The binder covered a helical stretch of the RusA family crossover junction endodeoxyribonuclease from Bacteroides sp., where charged side chains lay next to a patch of tyrosine and leucine. The binder was a nanobody (VHH), and both chains are numbered sequentially here, without an antibody numbering scheme. All structures and outcomes were computed, and none was checked by experiment.

Target sequence: MNEYNFKINPCPAPRMTQSDRWNKRPVVQRYFAFRDELKYLAYLNGCEGIPGTLDAIIFSIPMPKSWSNKKRAEMEGTAHTQTPDLDNLLKAFLDALCPQDSYIHCIGKLKKVWSKEGNIHLKICKNSNVTLH

Starting nanobody: QVQLAESGGGLVQPGGSLRLSCSASGGISNIAAMGWYRQAPGKQRELVASILLSGTGTTNYADSVKGRFTISRDNVEKRVYLEMNNLKPEDTAVYYCNAFKGNKVYWGQGTQVTVSS

Computed backbone of the complex, before any changes:
Amino acid sequence: MNEYNFKINPCPAPRMTQSDRWNKRPVVQRYFAFRDELKYLAYLNGCEGIPGTLDAIIFSIPMPKSWSNKKRAEMEGTAHTQTPDLDNLLKAFLDALCPQDSYIHCIGKLKKVWSKEGNIHLKICKNSNVTLH
Amino acid sequence: QVQLAESGGGLVQPGGSLRLSCSASGGISNIAAMGWYRQAPGKQRELVASILLSGTGTTNYADSVKGRFTISRDNVEKRVYLEMNNLKPEDTAVYYCNAFKGNKVYWGQGTQVTVSS
Repeated sequence: MNEYNFKINPCPAPRMTQSDRWNKRPVVQRYFAFRDELKYLAYLNGCEGIPGTLDAIIFSIPMPKSWSNKKRAEMEGTAHTQTPDLDNLLKAFLDALCPQDSYIHCIGKLKKVWSKEGNIHLKICKNSNVTLH
Repeated sequence: QVQLAESGGGLVQPGGSLRLSCSASGGISNIAAMGWYRQAPGKQRELVASILLSGTGTTNYADSVKGRFTISRDNVEKRVYLEMNNLKPEDTAVYYCNAFKGNKVYWGQGTQVTVSS
């Protein structure tokens, strides 16, 4: 079973405009930097591709530094229910690692949570013991 | 085409320190990341540390070197450094610099680090 933790702050895919081809906004520049960083982290971890069935993708969103230590302890691992939207986070992830993603038909668990540090957790099934749920 | 040059290897006593340097030349625009790998005799090459040259300079370390090794960059000169402190005999290996550009990995020739009394 292949399981990966990419130490990176999750980044949503922005809505692209025609002017971004010539004068990219800061949010677009950050998105492309995120894609390059995630590709490199995948290389480092030997993650060569995304199969059509994934067990889990979990986005860990860094908690605000303005929160007290007590609040940060309480919120760790709990549901993140604010922007960025989960679908935009998924799009940026797939844009980086799976440019042709039409074959992806199942993601068992897709979540975003609060965390002390940014992370993207990926769990994929090994070929020999695929469990369909 | 990226060319990489390592320096700073050598022989050091346990508990000692070394600083490795790697400079990139050739087609150095848009290098996304650089890092250090090591290979001991009879073992597979393993990651030691990496750093992004784009964005915020996020670093990544092998668990075996955390707290002892520090990777840093000079983004203007396209250089990376590895400060190795509290060296142990198990750190003995050939240390390779690499660079990640255009979904390709480029490797240096390696520099020997030997930790022995």

In the starting model, the target's Y40 was surrounded by binder residues from all three loops: A33 in CDR1, S50 and L52 in CDR2, and F100 in CDR3. Nearby, the binder's A32 met the target's D36, its V105 met Y43, and its framework residue L47 met L44. Each variant made one replacement in the template, meaning the best design up to that point.

L52R put an arginine in place of the CDR2 leucine that rested against the target's E37 and Y40. The variant ranked worse, and the starting design remained the template. No reliable binding geometry emerged, so contacts could not explain the result. Although arginine might have paired with E37, a compact hydrophobic side chain probably fitted this spot better.

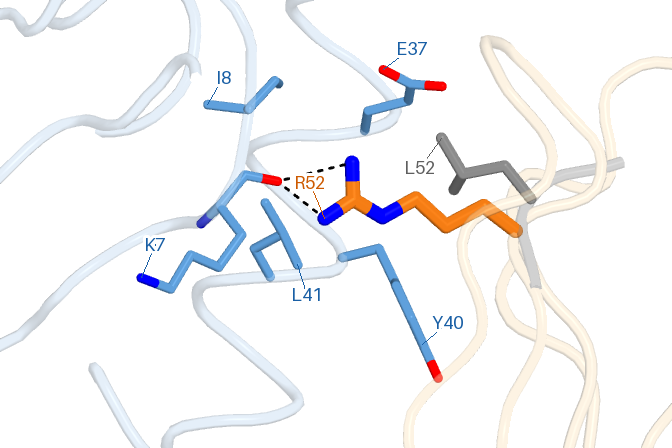
L52R is shown near target residues E37, Y40 and L41, with the old side chain in gray, the new one in orange and the target's residues in blue. The close-ups each come from a single predicted structure, whose polar contacts are dashed; some don't hold up in repeat predictions, and the text doesn't count them.

A33G removed the methyl group with which this CDR1 residue touched the target's Y40. Predicted affinity increased greatly, and the variant became the template. The glycine itself hardly reached Y40, but the backbone of the neighboring binder residue, M34, now formed a hydrogen bond to it. The methyl group had probably kept the tyrosine away from the main chain, so giving up one contact allowed a better one.

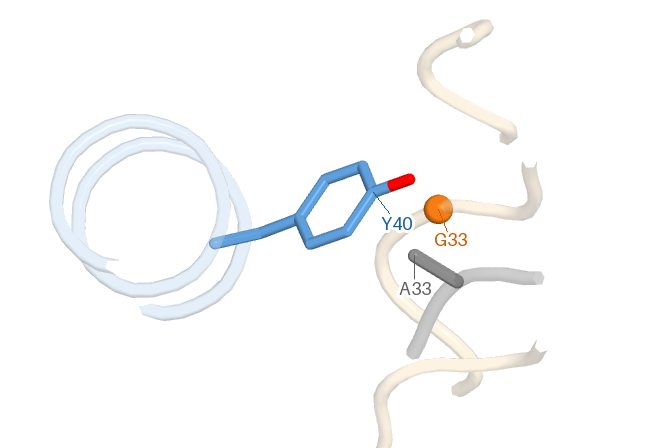
A33G is shown beside the target's Y40.

F100V exchanged an aromatic ring in CDR3, which lay against the target's K39, Y40 and Y43, for a small branched side chain. This was predicted to be strongly deleterious and was not kept. The variant could not be placed on the target with confidence. A plausible reason was that valine, though hydrophobic, had too little surface to span two tyrosines and the aliphatic stem of a lysine.

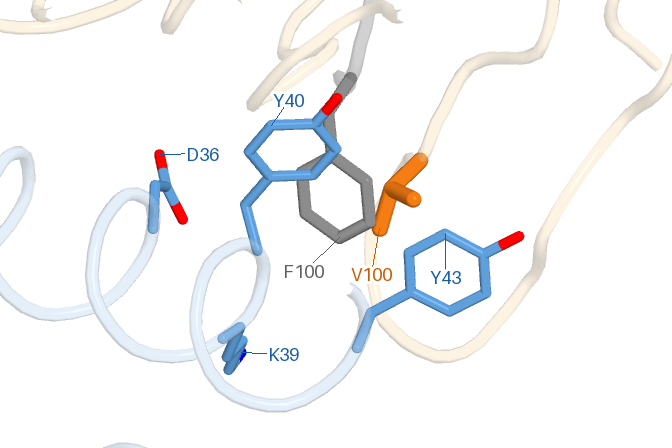
F100V is shown with the target's D36, K39, Y40 and Y43.

F100W placed a larger ring system at the same site, where phenylalanine met the target's K39, Y40 and Y43. The modelled interface improved markedly, and W100 joined G33 in the template. Tryptophan kept all three partners while the contacts around it shifted. The binder's N98 and the backbone of its G35 gained hydrogen bonds to Y40, its N60 reached the target's K7, and its S50 and L52 lost their packing against Y40. The broader ring seemed to seat the helix in a way that gave Y40 better polar partners.

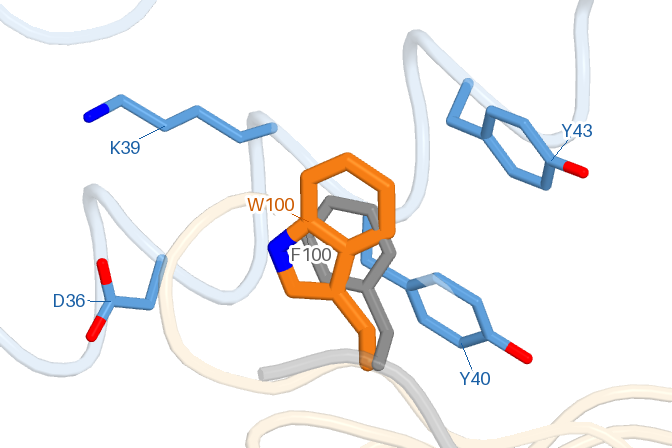
F100W is shown among target residues D36, K39, Y40 and Y43.

A32Y introduced a bulky ring in CDR1, where the template's alanine sat against the target's D36 and E37. The variant ranked far worse and was set aside. The tyrosine touched the target's A33 and D36 but no longer E37, and the binder's W100 gained a hydrogen bond to the backbone of D36. That bond evidently did not compensate, perhaps because the large side chain disturbed the close approach that alanine allowed.

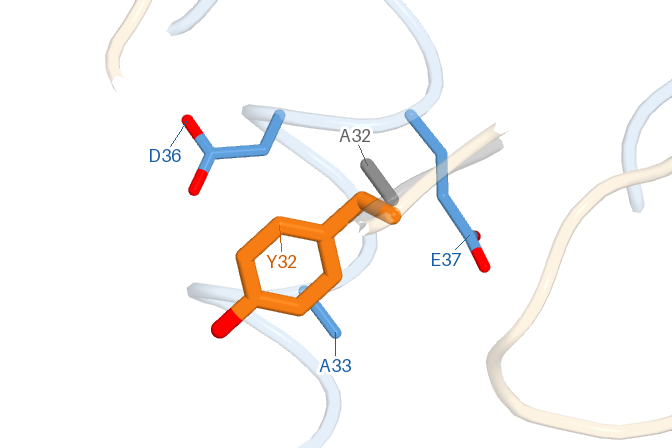
A32Y is shown with the target's A33, D36 and E37.

S54R replaced a CDR2 serine that was hydrogen-bonded to the target's E37 through both its backbone and its side chain. The replacement was predicted to be beneficial and was carried forward. Arginine kept the backbone bond to E37, added a backbone hydrogen bond with the target's R30, lay along the target's A33 and E37, and formed a salt bridge with D36. It probably suited this acidic part of the helix because its long stem provided packing while delivering a positive charge to a carboxylate.

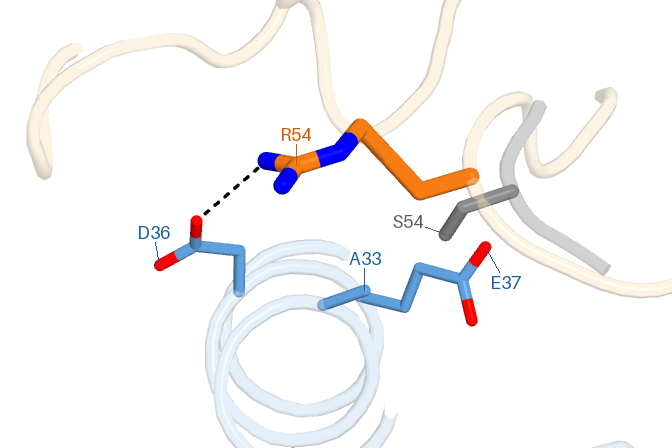
S54R is shown next to target residues A33, D36 and E37.

L53I swapped a CDR2 leucine that only grazed the target's E37 for its isomer. Predicted affinity decreased, so leucine stayed. Isoleucine made the same marginal contact, but the adjacent binder residue R54 lost its packing against E37. Branching close to the backbone may have altered the loop's shape, which is one way a residue with little direct contact can matter.

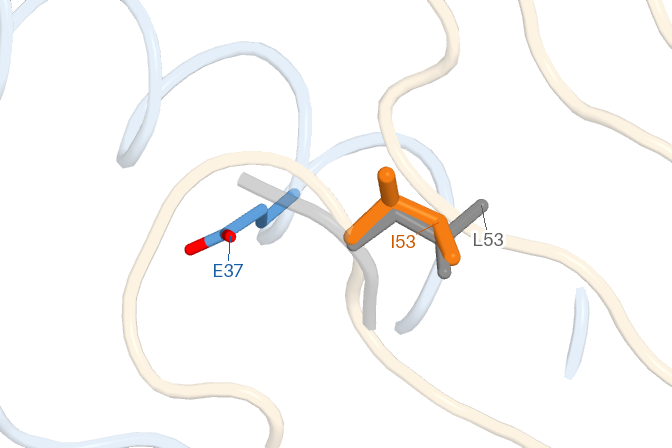
L53I is shown with the target's E37.

V105Y enlarged a CDR3 residue that leaned on the target's Y43. The modelled interface deteriorated sharply, and the template kept its valine. The tyrosine reached both Y40 and Y43, and the binder's M34 and L52 made contacts with Y40. However, the hydrogen bonds from the binder's G35 and N98 to Y40 disappeared, as did one from its N103 to the target's K39. The added bulk appeared to gain packing at the expense of a more valuable polar network.

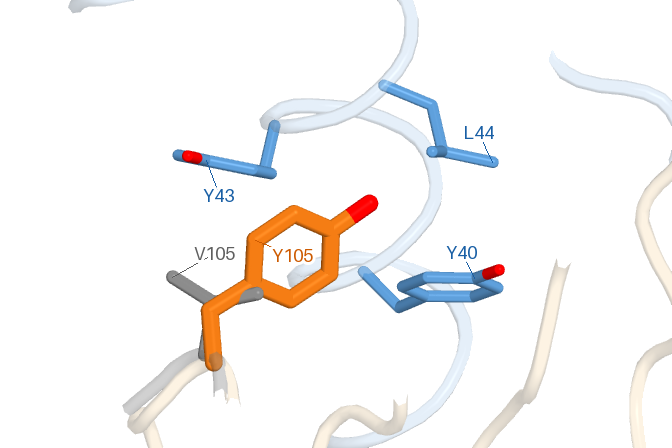
V105Y is shown alongside the target's Y40, Y43 and L44.

R54H changed the CDR2 arginine that paired with the target's D36 and also contacted its R30, A33 and E37. This variant ranked worse than the template and was dropped. Histidine preserved the packing on A33 and E37 and the backbone bond to E37, but lost the salt bridge and the bond to R30. Like the original serine, it was presumably too short and too rarely charged, if at all, to pair with D36.

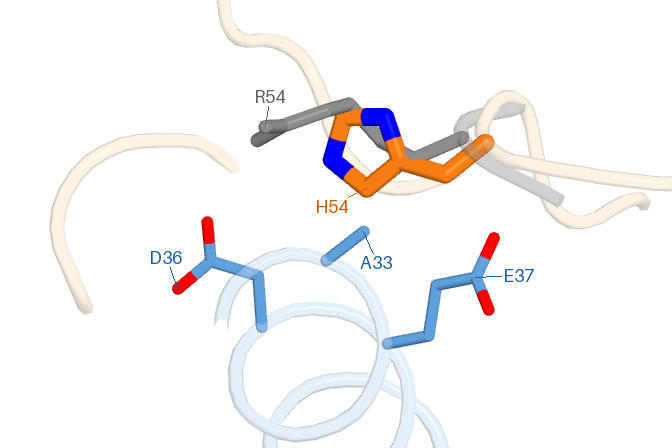
R54H is shown with target residues A33, D36 and E37.

N103F substituted phenylalanine for a CDR3 asparagine that formed a hydrogen bond with the target's K39. Predicted affinity fell steeply, and asparagine was retained. The modelling gave no trustworthy arrangement of the complex, leaving the cause uncertain. A phenyl ring could not have accepted the same hydrogen bond from lysine, and it may also have been too bulky for the site.

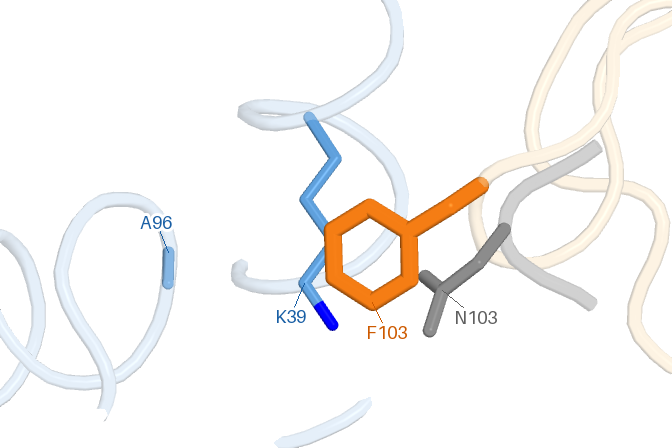
N103F is shown overlaid on the template's pose, with the target's K39 and A96.

G33N placed a polar side chain on the CDR1 glycine, which had only faint contact with the target's Y40. The replacement was predicted to be highly deleterious and was discarded. There was no dependable pose from which to read new contacts. Since even alanine had ranked well below glycine, lack of room was a likelier cause than polarity.

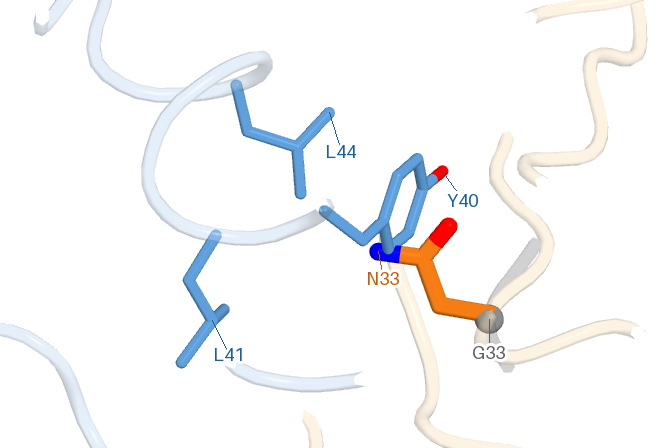
G33N is shown superimposed on the template's pose, near the target's Y40, L41 and L44.

W100V put valine in place of the CDR3 tryptophan that covered the target's K39, Y40 and Y43. The variant ranked far worse, leaving the template unchanged. Valine still touched both tyrosines but not K39. The binder's N98 lost its hydrogen bond to Y40, and its A32 and Y37 parted from the target's E37 and L44, respectively. Contacts gained by the binder's M34 and L52 with Y40 did not make up for this. Together with the earlier replacements here, the result suggested that a broad aromatic surface helped position the whole interface.

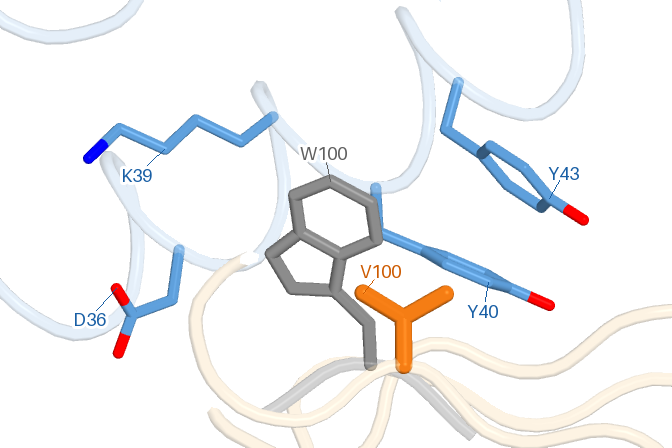
W100V is shown with the target's D36, K39, Y40 and Y43.

M34V altered a CDR1 methionine that, in this template, scarcely met the target's Y40. The replacement was predicted to be neutral, and the template stayed as it was. Valine had equally little contact with Y40, and the binder's A32 lost its packing against the target's E37 at no evident cost. This side chain usually points into a nanobody's core, which may explain why another hydrophobic residue was tolerated.

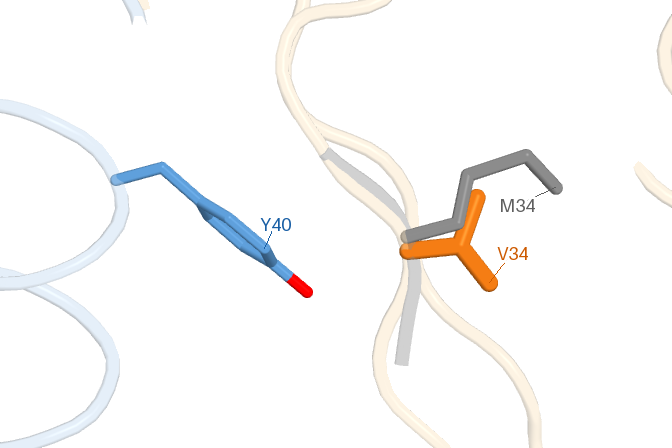
M34V is shown beside the target's Y40.

G33P exchanged the flexible CDR1 glycine, at the fringe of contact with the target's Y40, for proline. Predicted affinity decreased greatly, and glycine remained. No convincing binding mode was found for this variant. Proline adds bulk and restricts the backbone, and either could have interfered with the approach of Y40. Bulk was the simplest explanation that also covered alanine and asparagine.

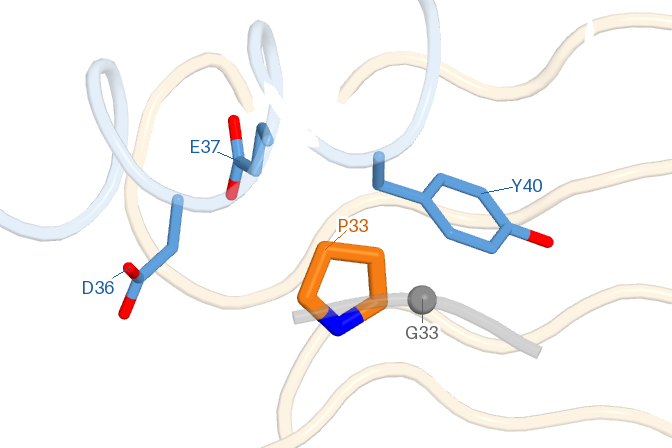
G33P is shown with target residues D36, E37 and Y40.

L53K brought a positive charge to the CDR2 position where leucine just brushed the target's E37. The modelled interface deteriorated severely, and the replacement was not adopted. Lysine engaged E37 no more than leucine had, while the binder's R54 lost its salt bridge with the target's D36. Both replacements at position 53 thus cost R54 a contact, suggesting that leucine helped hold its neighbor in place.

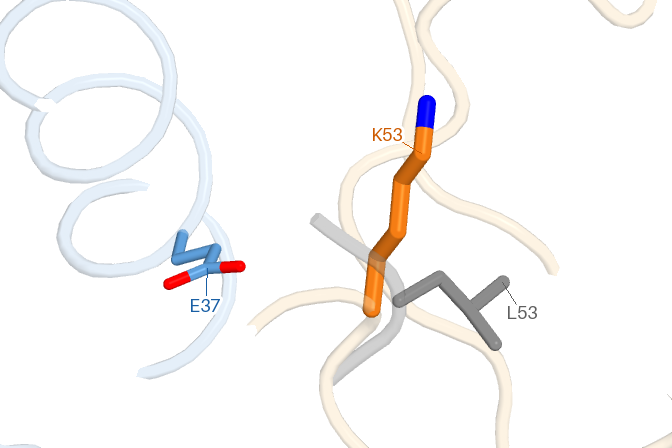
L53K is shown near the target's E37.

The best design overall combined A33G, S54R and F100W. It ranked far better than the starting nanobody, and its interface was predicted with confidence.

Final nanobody: QVQLAESGGGLVQPGGSLRLSCSASGGISNIAGMGWYRQAPGKQRELVASILLRGTGTTNYADSVKGRFTISRDNVEKRVYLEMNNLKPEDTAVYYCNAWKGNKVYWGQGTQVTVSS

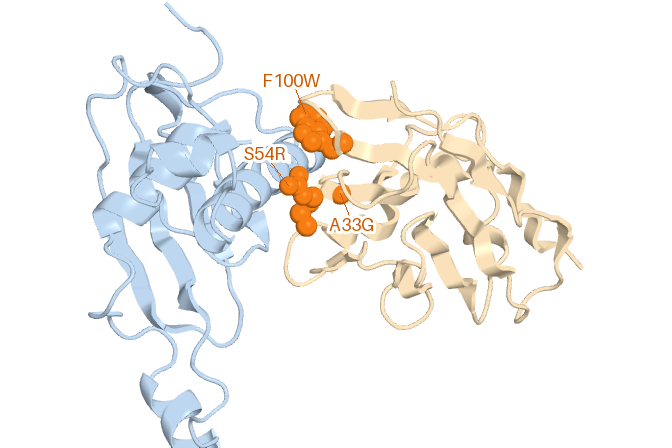
The whole final complex is shown with the target in pale blue, the binder in pale orange and the side chains that differ from the start as orange spheres.

Against this target, the predictions favored a binder organized around the target's Y40. That meant a large aromatic residue at binder position 100 to cover K39, Y40 and Y43, with tryptophan ahead of phenylalanine and valine far behind. It also meant glycine at binder position 33, apparently leaving room for Y40 to form hydrogen bonds with the binder's G35 backbone and N98. On the acidic part of the helix, the predictions favored arginine at binder position 54 to pair with the target's D36, supported by leucine at 53.

Around these positions, the favored binder kept a small A32 against the target's D36 and E37, a polar N103 for K39 and a compact V105 against Y43. Its hydrophobic L52 lay on the target's I8, E37 and L41, and its framework residues Y37 and L47 covered L44. The predictions argued against every side chain tried at binder position 33, a small one at 100, aromatic bulk at 32, 103 or 105, and positive charge at 52 or 53, even with an acidic target residue close by.